# Fitting a nanobody to a PepSY domain

How can a binder engage a surface where acidic side chains, which hold tightly to water, lie close to nonpolar ones, which shed it readily? That is the problem posed by this site on a PepSY domain-containing protein from Novosphingobium.

Target: MAVPALAQADRFAADPRLDNKADSYGVSSRQAAHKCVAAAEDAAKTARFTGVEVIGIKTVERKSDGYEIEGWIRVSGGGPEWRDNAPARGSFECEISRGKIVDLDFDEISGL

Starting nanobody: EVQLVESGGGLVQAGGSLRLSCVASGITVDGRNQAWYRQPPGNERDWVATIGGGATLYADSVKGRFTVSRDNAKNTLYLQMNSLEPEDTATYYCWDKGEKIWGQGTLVTVSS

Predicted complex (target, then binder):
């Protein structure tokens, strides 16, 4: 199911660190943030967490060929190493280079 | 001294398969953020795949054909390459994000 960006509530519409100015590869910081959020949530769902939500953007760093986006994510339910189903909050770091996500790391979440 | 040594490159016909290896020394690969890149002749080094904490990522051009994996007992990162195309011809490098080091590369040539 493909959903236009405006049809999914833009949780980051008011974030002053994000804009619509495309870089040399056609990606703006706002687009980068949305790509990274979607990827982080997808990665957590692939790890079999059932409650998955990116709850905010932590940092936005502009790089010569892309962006580094850090964000906060909350997960719950089962995962490959989840033991007690308690909710957990951690962070992710997402790197975009030349218009593509090339790295996605999680911190403080067991199983990711 | 931390080292990454790639091997498994060679000449292969289009449609064929190869498995590349990246043997690490001086670090334990388990849980580390590591990646494969490739450099086609006369072009810039380009991202192929990343294996990290909880996320495995692929460039669109290789998705469905290439698989990155790890064998922690052998301290080795792998890239299984199937359905090879001439456009896959490149020197392939492994990368460790934490140490910020590259291997020396292994040449893959795909003939039509």
């Amino acid at each position: 199911m493909a959903v236009p960006a405006l049809a999914q509530a833009d949780r980051f519409a008011a974030d002053p660190r994000l804009d619509n100015k495309a870089d040399s590869y056609g990606v703006s910081s706002r687009q980068a943030a949305h790509k990274c959020v979607a990827a982080a949530e997808d990665a957590a769902k692939t790890a079999r967490f059932t409650g998955v939500e990116v709850i905010g953007i932590k940092t936005v760093e502009r790089k010569s060929d892309g962006y580094e986006i850090e964000g906060w994510i909350r997960v719950s339910g089962g995962g490959p190493e989840w033991r007690d189903n308690a909710p957990a909050r951690g962070s992710f770091e997402c790197e975009i280079s030349r218009g593509k996500i090339v790295d996605l790391d999680f911190d403080e979440i067991s199983g990711l | 001294e931390v080292q990454l040594v790639e091997s498994g490159g060679g000449l292969v016909q289009a449609g064929g398969s190869l498995r590349l290896s990246c043997v690490a020394s001086g670090i334990t690969v388990d849980g580390r953020n590591q990646a494969w890149y490739r450099q086609p002749p006369g072009n810039e080094r380009d991202w192929v795949a990343t294996i990290g904490g909880g996320a495995t990522l692929y460039a669109d051009s290789v998705k469905g054909r290439f698989t990155v994996s790890r064998d922690n007992a052998k301290n080795t990162l792998y890239l299984q390459m199937n359905s090879l195309e001439p456009e896959d011809t490149a020197t392939y490098y492994c990368w460790d994000k934490g140490e910020k080091i590259w291997g020396q590369g292994t040449l893959v040539t795909v003939s039509s």

All structures and outcomes here are computed, without experimental confirmation. Each variant makes one swap in the template, the best nanobody so far, and is compared with it. Numbering runs sequentially along each chain, rather than by an antibody scheme.

## 1. G53→A

Is this variant a gain or a loss for binding?

Prediction: A large loss. G53, in the binder's CDR2 loop, only grazes target D105 and L112, yet with alanine no reliable pose emerges. The loop may need glycine's backbone freedom.

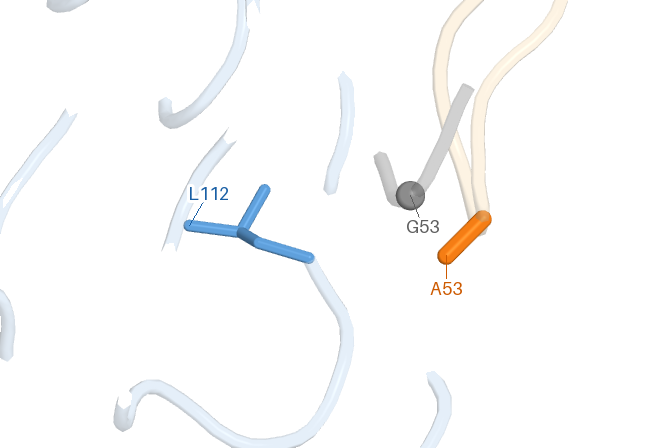
G53→A laid onto the template's pose near target L112, with the old side chain gray, the new one orange and target residues blue. Only one of the repeated predictions is pictured each time, with dashes for its possible hydrogen bonds; the text goes by what most predictions agree on, which may be fewer bonds.

## 2. A55→P

True or false: this variant binds less tightly than the template.

Prediction: False; it binds more tightly. In CDR2, alanine rests against target L104. Proline also reaches target A43, and binder G54 gains a backbone-to-backbone hydrogen bond with L104. The ring probably steadies the loop. P55 joins the template.

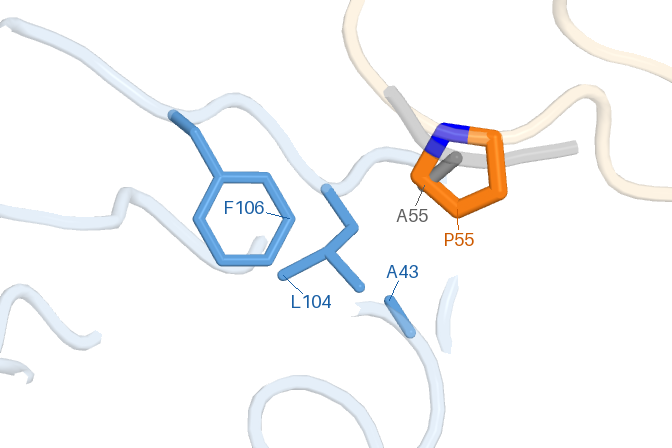
A55→P beside target A43, L104 and F106.

## 3. K97→Y

Does this swap hurt binding?

Prediction: Yes, badly. K97, in CDR3, forms salt bridges with target E93, D103 and D105. The tyrosine variant has no convincing pose; a bulky, neutral ring presumably suits this acidic cluster poorly.

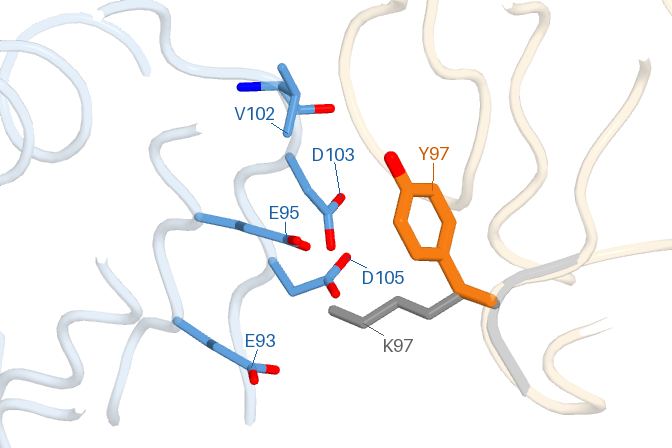
K97→Y overlaid on the template's pose near target E93, D103 and D105.

## 4. K97→R

Up, down or flat: binding after this swap?

Prediction: Far down. Arginine keeps the charge that pairs with the target's acids, but the model cannot place this variant with confidence. Lysine's slimmer tip may matter too.

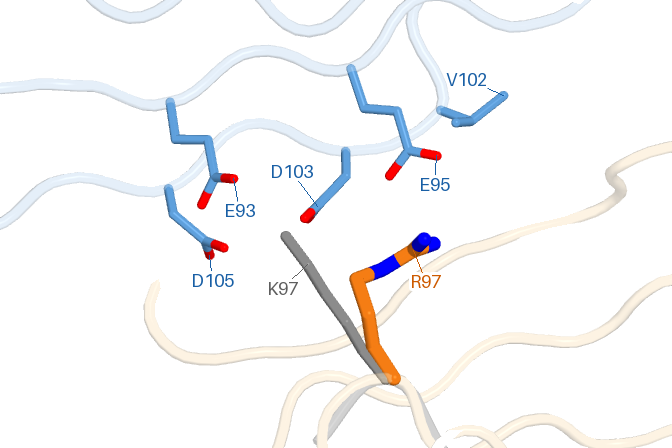
K97→R overlaid on the template's pose near target E93, D103 and D105.

## 5. L57→Y

Does this swap weaken the binder's hold?

Prediction: Yes, greatly. L57, in CDR2, lies against target D103. Tyrosine leaves the pose uncertain, perhaps because its ring needs more room.

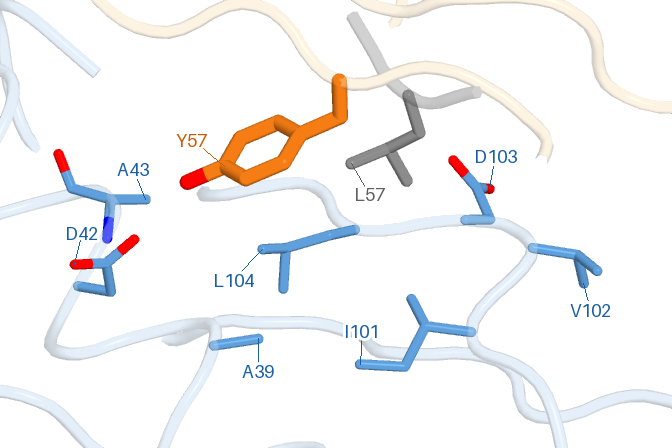
L57→Y near target A43, V102, D103 and L104.

## 6. P55→M

Does this swap compromise recognition of the target?

Prediction: Yes, severely. Proline nestles against target A43 and L104, while methionine yields no dependable pose. Although nonpolar, it probably cannot brace the loop as the ring does.

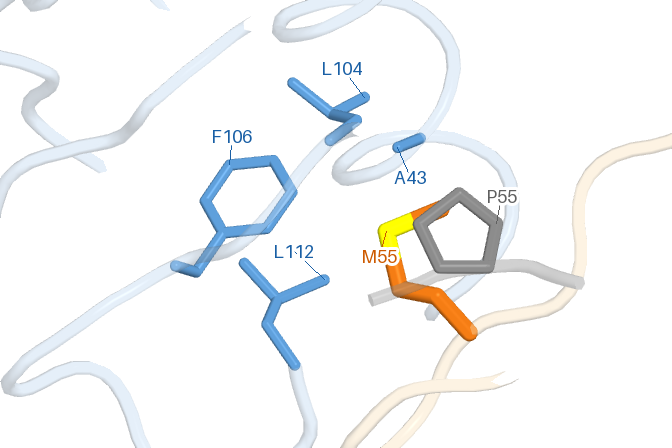
P55→M beside target A43, L104 and F106.

## 7. G54→Y

Would you call this variant a gain or a loss?

Prediction: A gain. Glycine offers CDR2 only backbone contacts. Tyrosine keeps the hydrogen bond to target L104 and lays its ring against target A43, A47, F106 and L112, plausibly shielding that nonpolar patch from water.

Elsewhere, binder D46 and K97 gain salt bridges to target R98 and E95, respectively. Binder N33 loses its hydrogen bond to target D105, and binder E44 and P55 ease away from target R98 and A43. Y54 is carried forward.

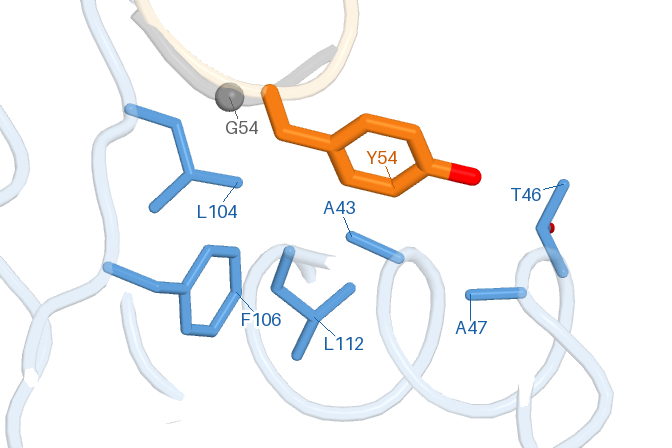
G54→Y among target A43, A47, F106 and L112.

## 8. T50→P

True or false: this variant binds less tightly than the template.

Prediction: True, by a wide margin. T50, in CDR2, hydrogen-bonds to the backbone of target V102 and touches D103. Proline cannot donate a hydrogen bond and may distort the binder's strand; no credible pose results.

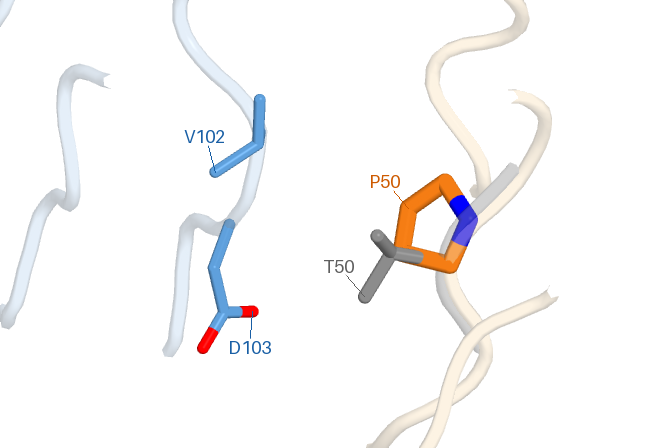
T50→P overlaid on the template's pose near target V102 and D103.

## 9. Y54→L

Does this swap hurt binding?

Prediction: Yes, considerably. Leucine retains the backbone bond to target L104 and contact with F106, but gives up A43, A47 and L112. Binder K97 also loses its bridge to target E95. Leucine seems too small to span the patch.

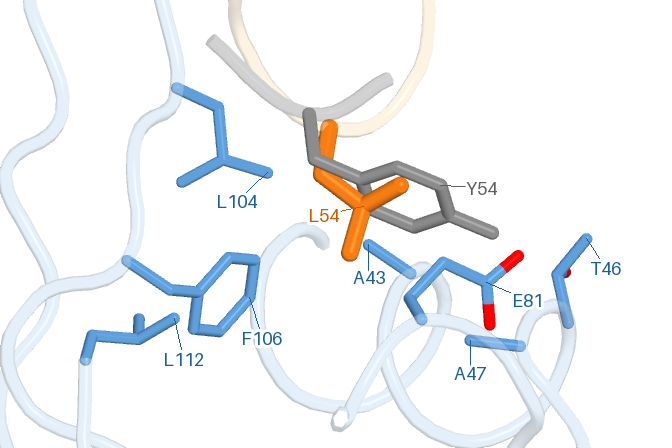
Y54→L among target A43, A47, F106 and L112.

## 10. P55→V

Up, down or flat: binding after this swap?

Prediction: Sharply down. Proline now only brushes target A43 and L104, whereas valine presses against L104 and F106. However, binder Y54 shifts toward target G111, losing A43, A47 and its backbone bond to L104. Proline's value apparently lies in positioning its neighbor.

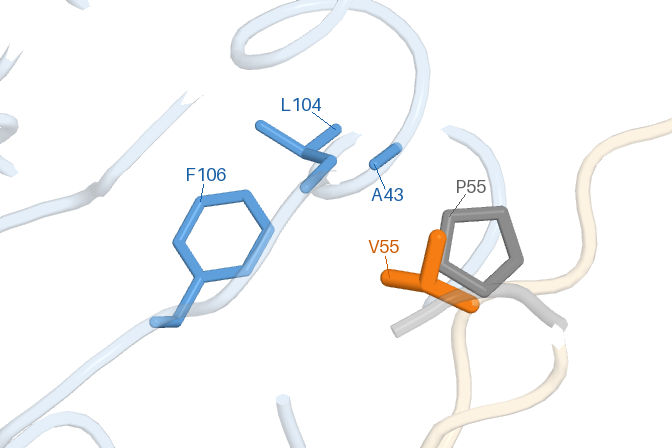
P55→V beside target A43, L104 and F106.

## 11. G52→N

Does this swap loosen the hold on the target?

Prediction: Yes, substantially. G52, in CDR2, skims target D105. Asparagine adds a hydrogen bond to target D103, but binder Y54 loses its backbone bond to target L104 and its contact with F106. The new bond seems to come at the cost of the loop's fit.

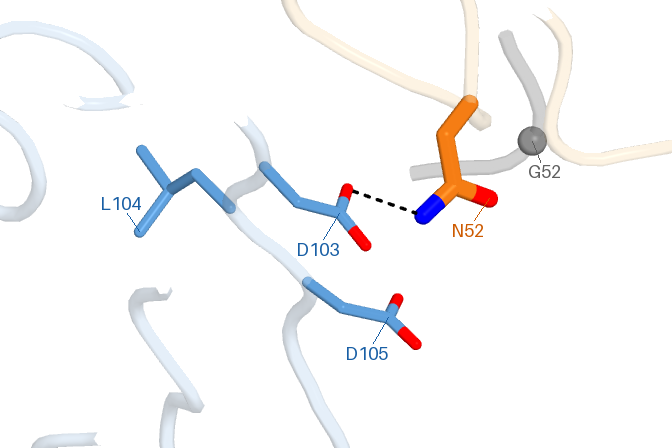
G52→N beside target D103, L104 and D105.

## 12. G52→L

Does this swap compromise recognition?

Prediction: Yes, heavily. With leucine replacing the glycine near target D105, no trustworthy pose is found. Polar and nonpolar side chains both fare poorly here, suggesting limited space or a backbone shape that needs glycine.

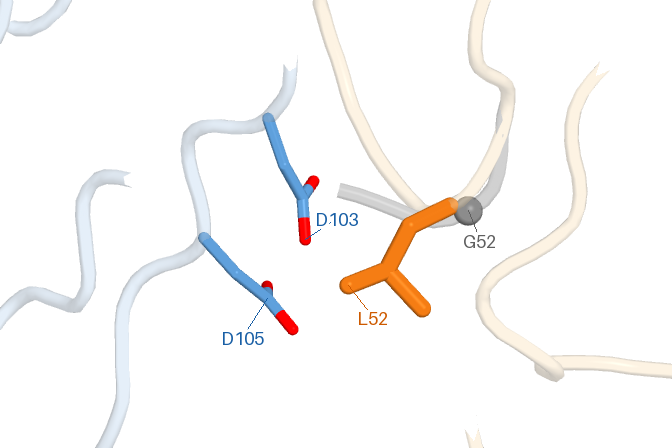
G52→L overlaid on the template's pose near target D103 and D105.

## 13. N33→F

Is this variant a gain or a loss?

Prediction: A large loss. N33, in CDR1, hydrogen-bonds to target D103. Phenylalanine leaves the docking unresolved, plausibly because it crowds a carboxylate without offering it a polar partner.

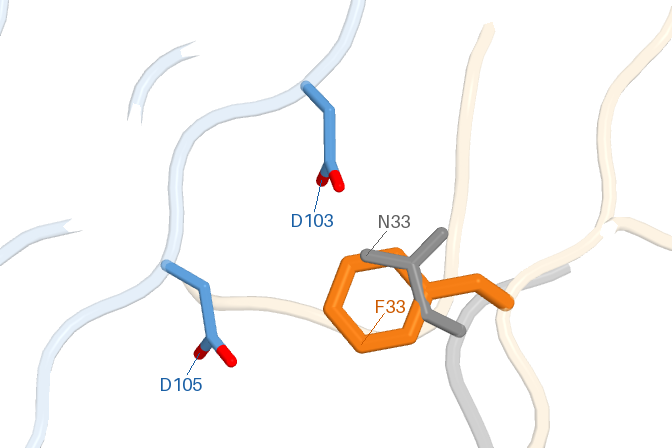
N33→F beside target D103 and D105.

## 14. P55→A

True or false: this variant binds less tightly than the template.

Prediction: True, much less. Proline only lightly contacts target A43 and L104, yet restoring the original alanine leaves no clear pose. With Y54 present, the loop may depend more on proline's rigidity.

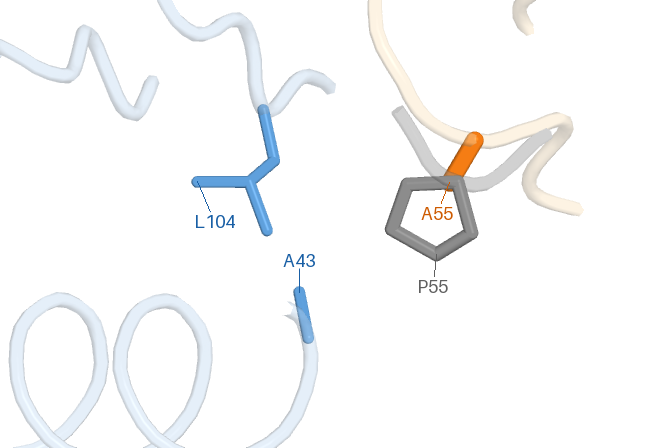
P55→A beside target A43 and L104.

## 15. N33→R

Does this swap hurt binding?

Prediction: No, it helps. Where asparagine hydrogen-bonds to target D103, arginine lies along both D103 and D105 and forms salt bridges with them. Its reach and positive charge appear to suit this pair. R33 enters the template.

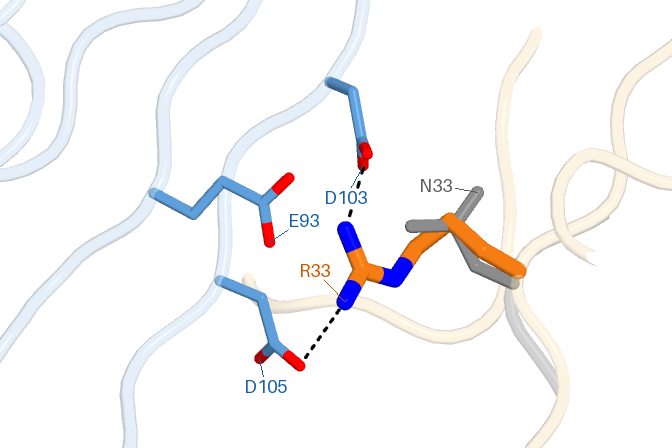
N33→R beside target E93, D103 and D105.

## 16. K97→V

Up, down or flat: binding after this swap?

Prediction: Down. Lysine now bridges target E68, E93, E95 and D103; valine has only glancing contact with D103. The lost charge pairing is the likely cost. The contacts do not explain why this drop is milder than arginine's, though the templates differ.

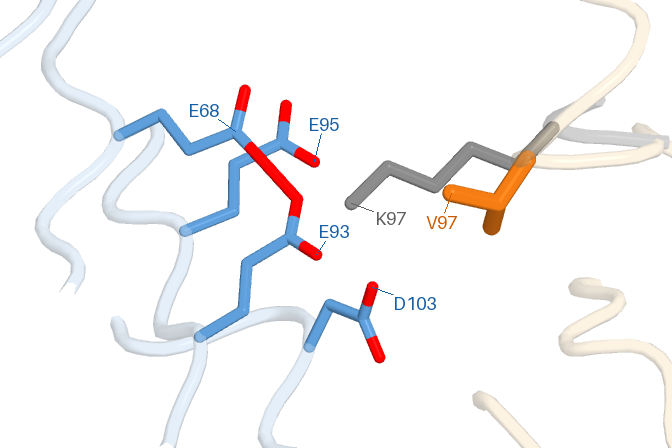
K97→V near target E68, E93, E95 and D103.

## 17. G52→D

Does this swap reduce the binder's grip?

Prediction: Yes, drastically. Replacing the glycine beside target D105 leaves no well-defined pose. Aspartate probably disturbs the loop as other side chains here do, and nearby target acids may also repel it.

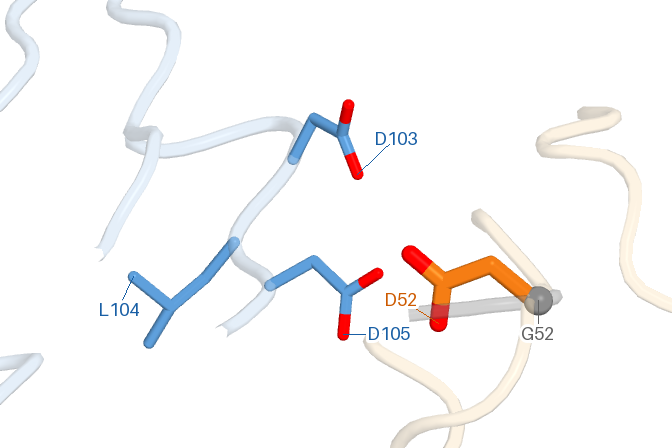
G52→D overlaid on the template's pose near target D103, L104 and D105.

## 18. R33→L

Does this swap compromise recognition?

Prediction: Yes, greatly. Leucine still touches target D103 and D105 but lacks arginine's salt bridges, suggesting that covering these acids without pairing their charge is not enough.

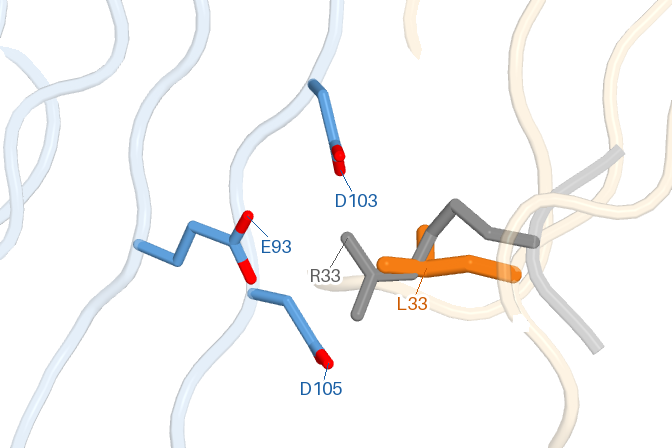
R33→L beside target E93, D103 and D105.

## What this target wants

The best design carries A55→P, G54→Y and N33→R. Its predicted binding is far better than the starting nanobody's, with moderate confidence in the modelled interface.

Final nanobody: EVQLVESGGGLVQAGGSLRLSCVASGITVDGRRQAWYRQPPGNERDWVATIGGYPTLYADSVKGRFTVSRDNAKNTLYLQMNSLEPEDTATYYCWDKGEKIWGQGTLVTVSS

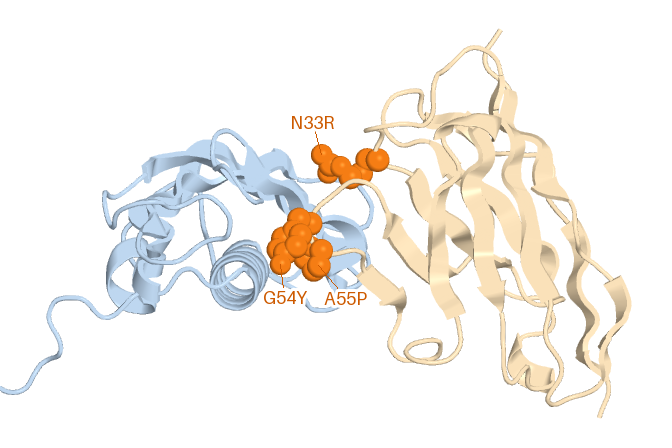
The final complex, target pale blue and binder pale orange, with side chains that differ from the start as orange spheres.

The predictions favor positive charge facing the target's acidic strands: binder R33 for D103 and D105, and binder K97 for E68, E93, E95 and D103. They favor a broad aromatic side chain, binder Y54, over target A43, A47, F106 and L112, with P55 apparently holding it in place for a backbone bond to target L104.

Binder T50 supplies a hydrogen bond to target V102, and binder L57 rests against V102 and D103. In the framework, W47 contacts target V102, while E44, D46 and the R45 backbone engage target R98, though no swap tests these.

The predictions argue against adding side chains at binder G52 or G53, replacing P55, putting proline at 50 or tyrosine at 57, and using nonpolar residues at 33 or 97. Even similar chemistry can fall short, as with leucine at 54 and arginine at 97.